# Designing a nanobody against a glutaredoxin domain

The target is a glutaredoxin domain-containing protein from *Acrobeloides nanus*.

Target sequence: MFYLKISAGLFGLLSIINLTYGLKCPKISPCISPEDKSLRKEIDIAVKNHTVTVFSRTTCPFSKRVKAILRDNYHIKDLFIVEIDLHENMCGMLDCLNAESGIHTVPQVFVSGKFLGNHDIIKKLFESGLLDEILVDAKAI

Starting nanobody, numbered sequentially along the chain: QVQLQESGGGLVQAGGSLRLSCAASGNINLLAIMGWYRQAPGKEREFVAAITWWGSTKYADSVKGRFTISRDNAKNTVYLQMNSLKPEDTAVYYCASLSPNYWGQGTQVTVSS

Here is the predicted structure of the unmutated complex.
Amino acid sequence: MFYLKISAGLFGLLSIINLTYGLKCPKISPCISPEDKSLRKEIDIAVKNHTVTVFSRTTCPFSKRVKAILRDNYHIKDLFIVEIDLHENMCGMLDCLNAESGIHTVPQVFVSGKFLGNHDIIKKLFESGLLDEILVDAKAI
Amino acid sequence: QVQLQESGGGLVQAGGSLRLSCAASGNINLLAIMGWYRQAPGKEREFVAAITWWGSTKYADSVKGRFTISRDNAKNTVYLQMNSLKPEDTAVYYCASLSPNYWGQGTQVTVSS
Repeated sequence: MFYLKISAGLFGLLSIINLTYGLKCPKISPCISPEDKSLRKEIDIAVKNHTVTVFSRTTCPFSKRVKAILRDNYHIKDLFIVEIDLHENMCGMLDCLNAESGIHTVPQVFVSGKFLGNHDIIKKLFESGLLDEILVDAKAI
Repeated sequence: QVQLQESGGGLVQAGGSLRLSCAASGNINLLAIMGWYRQAPGKEREFVAAITWWGSTKYADSVKGRFTISRDNAKNTVYLQMNSLKPEDTAVYYCASLSPNYWGQGTQVTVSS
């Protein structure tokens, strides 16, 4: 863990935390500009052309858990994973995902073009057995 | 990005029926899981029923066999058919989308003995 647990004041700790998580995007854009057009198209293609699409960061523990739930418990015929931290414009991707799903975080799981949930929702669906039913009904398994 | 509007609440005698509707507008891709919750005075909001875009349903034990959730995806509308109503069903009923969470304003259902 790259936290500096120093005796600095609360403001100093917040500054250190922000530096160590420097991947934070500084502004949420509504994703309506001409420059956002290619990002919207990329997201649209991913969610419409695949039965299950996961937007993820390779280093995010919650993204890793969702991918493990899907990979380890199901034989999903068409699982497409988009690692947004490998994308040239990760922050633009998050902005446009927020316009699509209403959340500015990963993971985000789409089934047949519908936003299904983040990590917490997928975990609840998995534990209740409803994720199994959704995947069967959507013909993902 | 989603607005939800409930309708169909009212006063009904015990043993009677009501049909609640929830009209959704906005981004239809956020309607994958829709549900009904209810809150009686002095109680926490409790789950009643849920339905997925693809047709799977779940019910609270207290309403199984009496309530039926359904949806019309062409109209973006979710329904709750409530049969064999009991005074214990008296509550404000809320429509919700569950991923992400959006809530309607609620509709009052009152079941008289």

All structures and effects described here come from computation, not from experiment.

## CDR contacts with the target's strands and helices

The first trial is N27I+K58H+S99Y. Binder N27 (CDR1) hydrogen-bonds to the backbone of target E100, and K58 (CDR2) rests on target L130 and forms a salt bridge with E133. S99 (CDR3) hydrogen-bonds to the backbone of target L116 and lies against I121. Relative to the starting design, the variant is predicted to bind far worse. It has no reliable pose, and no single mutation can be blamed.

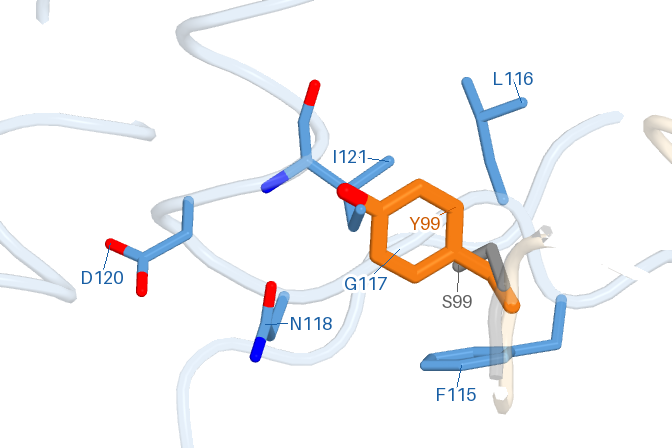
S99Y, overlaid on the earlier pose near target L116 and I121, with the old side chain gray, the new one orange and target residues blue. Each close-up shows one of several predicted models, with close polar atoms joined by dashes; the text counts only contacts that most of the models share.

S99T alone alters that same serine beside target L116 and I121. The variant is expected to roughly equal the starting design, which stays in place. Threonine contacts both residues but loses the hydrogen bond, so added packing may offset the loss.

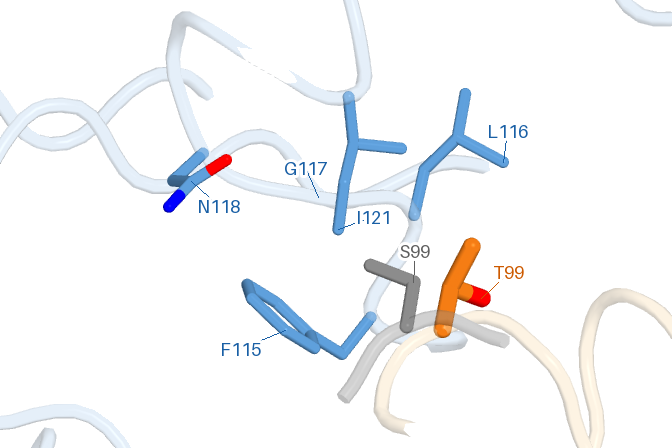
S99T beside target L116 and I121.

L30G removes a CDR1 side chain that lies against target S101 and F115. The mutation reduces predicted affinity and is dropped. Glycine only grazes F115, suggesting that leucine supplies useful hydrophobic contact with the ring.

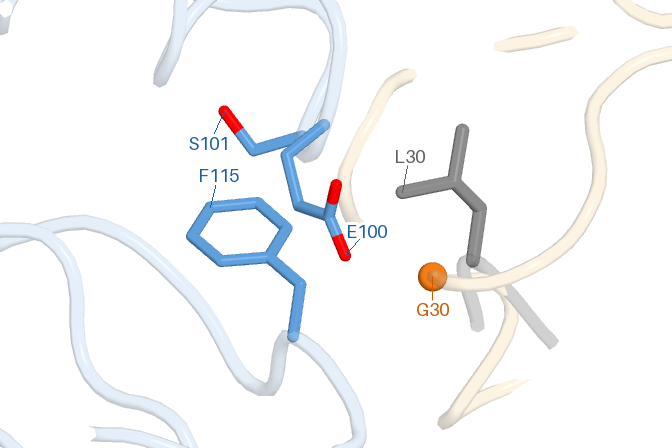
L30G with target E100, S101 and F115.

Next comes S56T+L98I+S99G. Binder S56 (CDR2) hydrogen-bonds to target E133 and D137, L98 (CDR3) brushes target I121, and S99 bonds to the target's L116 backbone. The variant is predicted to bind better and becomes the best design so far. T56 keeps the D137 bond and rests on L130 and E133, I98 still brushes I121, and G99 lightly touches the target's F115–G117 strand and I121. This trial cannot apportion the credit.

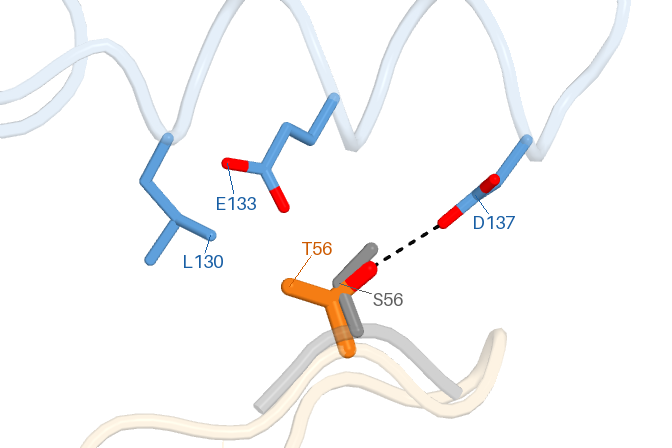
S56T with target L130, E133 and D137.

## CDR1 and the surface around target F115

I28L changes a binder residue that only skims target K114. The variant is expected to fall short of the best design so far. Leucine also skims K114, while binder N29 gains a hydrogen bond to target E100 and binder P100 loses its packing against target F115. The effect may be indirect, through loop shape.

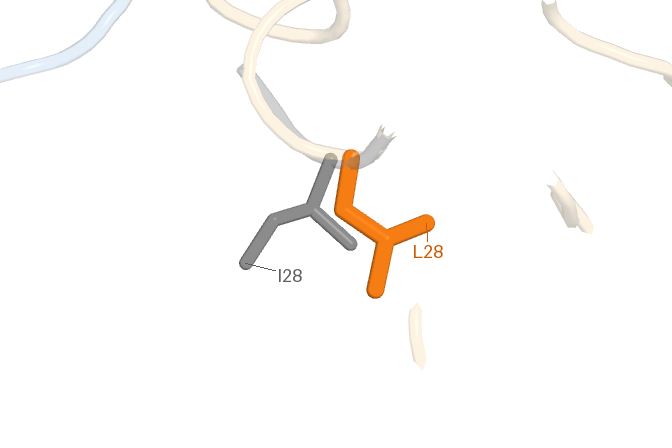
I28L, with the old binder overlaid on the new pose and no target residue close enough to draw.

In N27R+N29T+L30Y, binder N27 starts out grazing target E100, N29 shares a backbone hydrogen bond with target F115, and L30 contacts S101 and F115. Together the mutations greatly reduce predicted affinity. No dependable pose emerges to show why.

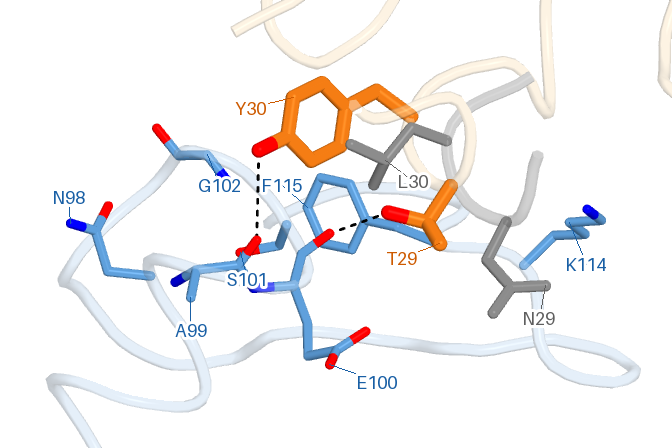
L30Y and N29T near target E100, S101, K114 and F115.

L30Y alone replaces the leucine against target S101 and F115. Relative to the best design so far, it is predicted to bind far worse. Tyrosine hydrogen-bonds to the target backbone from A99 to G102 but no longer packs against F115, and binder T52 loses target L130. New hydrogen bonds apparently cannot replace leucine's fit, and this mutation could account for the preceding result.

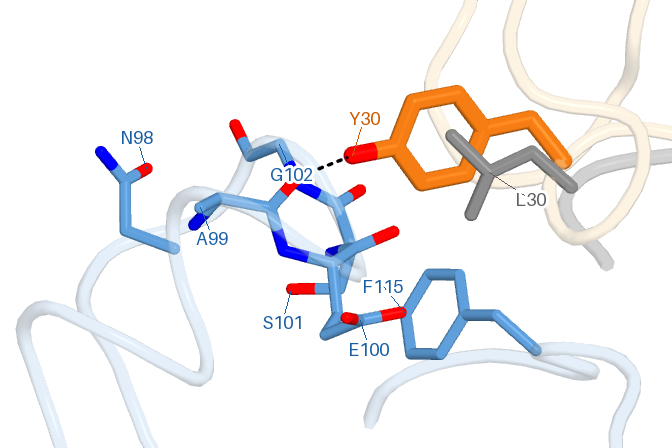
L30Y beside target A99 to G102 and F115.

I33F enlarges a CDR1 residue nestled against target L116, L125 and I134. The variant is expected to fall far short of the best design so far. Phenylalanine reaches the same residues, but the pose shifts, parting binder T52 from target L130 and binder P100 from target F115. The ring is probably too bulky for this hydrophobic patch.

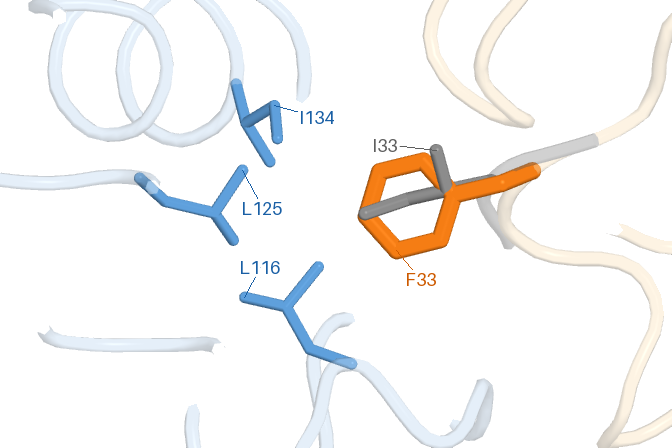
I33F against target L116, L125 and I134.

## The region around target K114

L30K+W54A+I98L touches every CDR. Binder L30 contacts target S101 and F115, and I98 brushes target I121. W54 (CDR2) spans target V111, K114, I134, D137 and A138. The combination sharply reduces predicted affinity and yields no trustworthy pose. Losing tryptophan's broad surface and placing a charge beside F115 are both plausible causes.

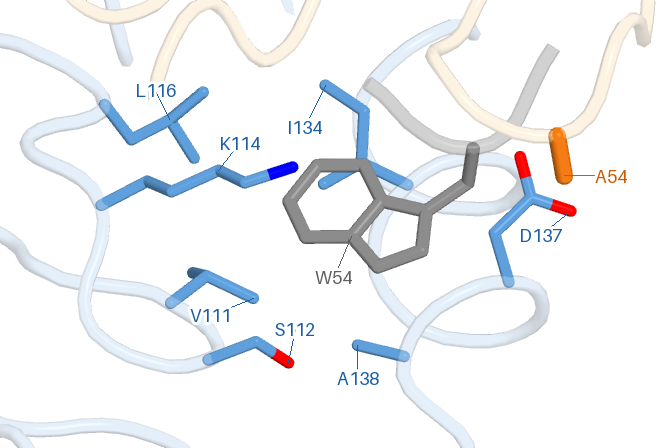
W54A with target V111, K114, I134, D137 and A138.

A32Y replaces a small CDR1 residue lying against target K114. Relative to the best design so far, the variant is predicted to bind far worse. It finds no convincing pose, perhaps because the space that suits a methyl group cannot hold a ring.

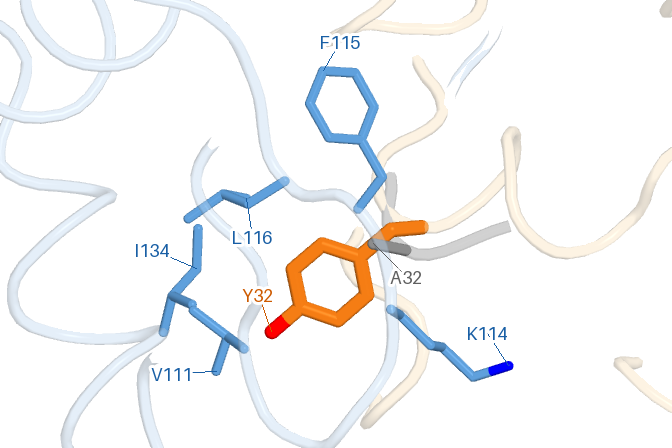
A32Y near target K114, F115 and L116.

L30M+A32F+K58E alters binder L30, beside target S101 and F115, A32, beside K114, and K58, which now just grazes target S128. The variant is expected to fall far short of the best design so far. Its pose is again uncertain. Crowding at position 32 would fit the preceding trial, but the other mutations may contribute.

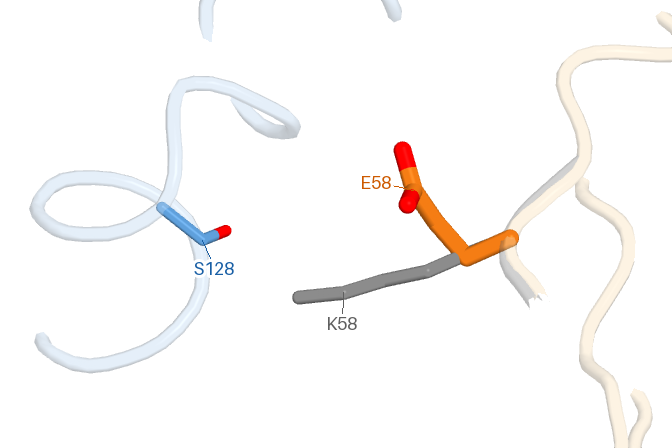
K58E, overlaid on the earlier pose near target S128.

I28S puts a small polar residue in place of the isoleucine skimming target K114. The mutation enhances predicted affinity and joins the best design so far. Serine touches K114 just as lightly, so contacts do not explain the gain. Given the I28L result, the loop may prefer less hydrophobic bulk here.

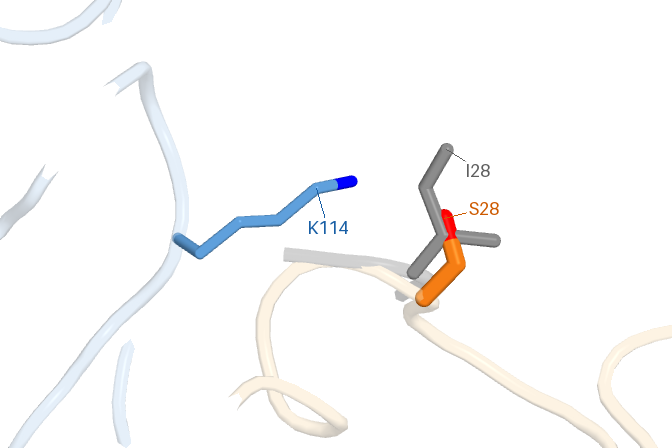
I28S near target K114.

## CDR2, CDR3 and the target's C-terminal region

T56S restores the original serine where threonine rests on target L130 and E133 and bonds to D137. The variant is predicted to bind better and becomes the best design so far. Serine hydrogen-bonds to both E133 and D137, binder W54 gains contact with target L116, and binder K58 bonds to the backbone of target S128. Without the methyl group, the hydroxyl may sit better between the carboxylates. The earlier gain from S56T+L98I+S99G therefore probably came from CDR3.

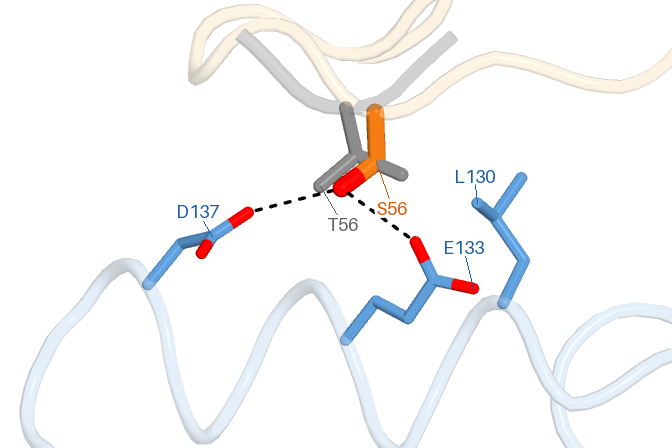
T56S with target L130, E133 and D137.

L30S+T52P+K58L changes binder L30, against target S101 and F115, T52 (CDR2), against L130 and I134, and K58, bonded to the S128 backbone. The variant is expected to fall far short of the best design so far. No credible pose results. Proline could distort CDR2, but the effects cannot be separated.

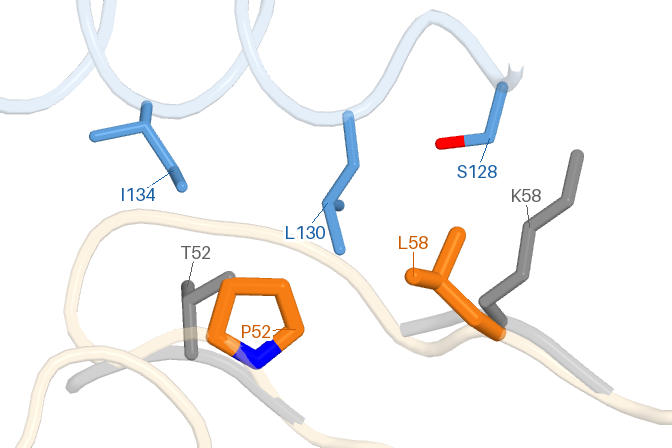
K58L and T52P, overlaid on the earlier pose near target S128, L130 and I134.

G99S restores serine where binder glycine lightly touches target F115, L116, G117 and I121. The mutation reduces predicted affinity and is dropped. Serine regains its bond to the L116 backbone and its contact with I121, yet binder W54 loses target L116 and binder K58 loses its S128 bond. Glycine may let the whole nanobody seat more closely.

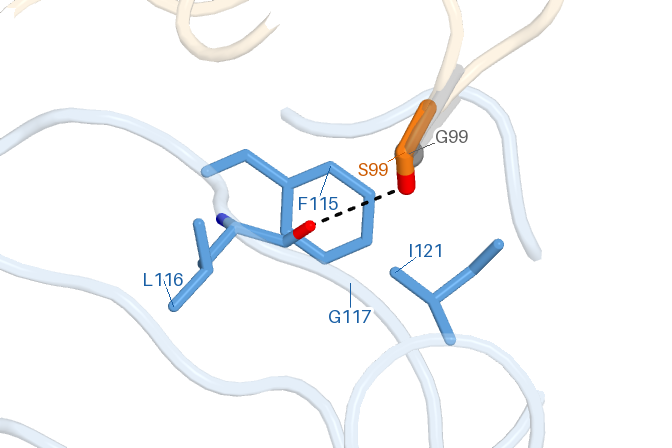
G99S with target F115, L116, G117 and I121.

## The whole interface

The best design overall carries I28S+L98I+S99G. It is predicted to bind far better than the start, with a confidently modelled interface, although the contribution of L98I is never isolated.

Final sequence: QVQLQESGGGLVQAGGSLRLSCAASGNSNLLAIMGWYRQAPGKEREFVAAITWWGSTKYADSVKGRFTISRDNAKNTVYLQMNSLKPEDTAVYYCASIGPNYWGQGTQVTVSS

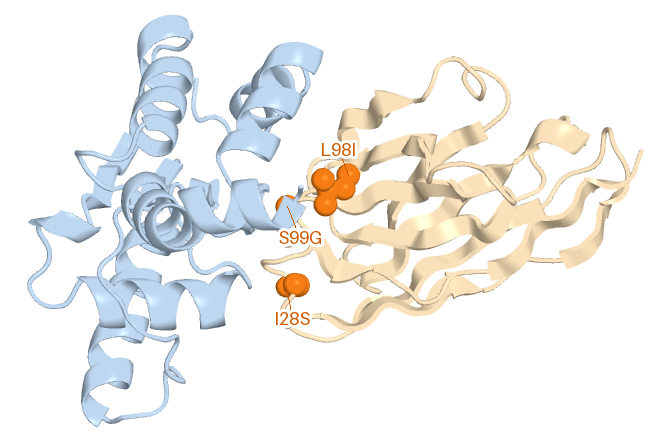
The final complex, with the target pale blue, the binder pale orange and side chains that differ from the start as orange spheres.

The predictions favor moderately sized aliphatic side chains on the target's hydrophobic surface: binder L30 against F115, and I33 against L116 and L125. Binder N29 bonds to target K114 and the F115 backbone, and binder P100 also contacts F115. In CDR2, T52 covers target L130 and I134, W53 lies on K114, W54 bridges strand and helix, and K58 bonds to the S128 backbone, though none of these is tested alone.

Small residues are favored at other binder positions: serine at 56 for the acidic target pair E133 and D137, serine at 28, alanine at 32 and glycine at 99. The predictions argue against aromatic rings at 30, 32 and 33, against removing the side chain at 30, and against gaining a local hydrogen bond at the expense of the overall fit.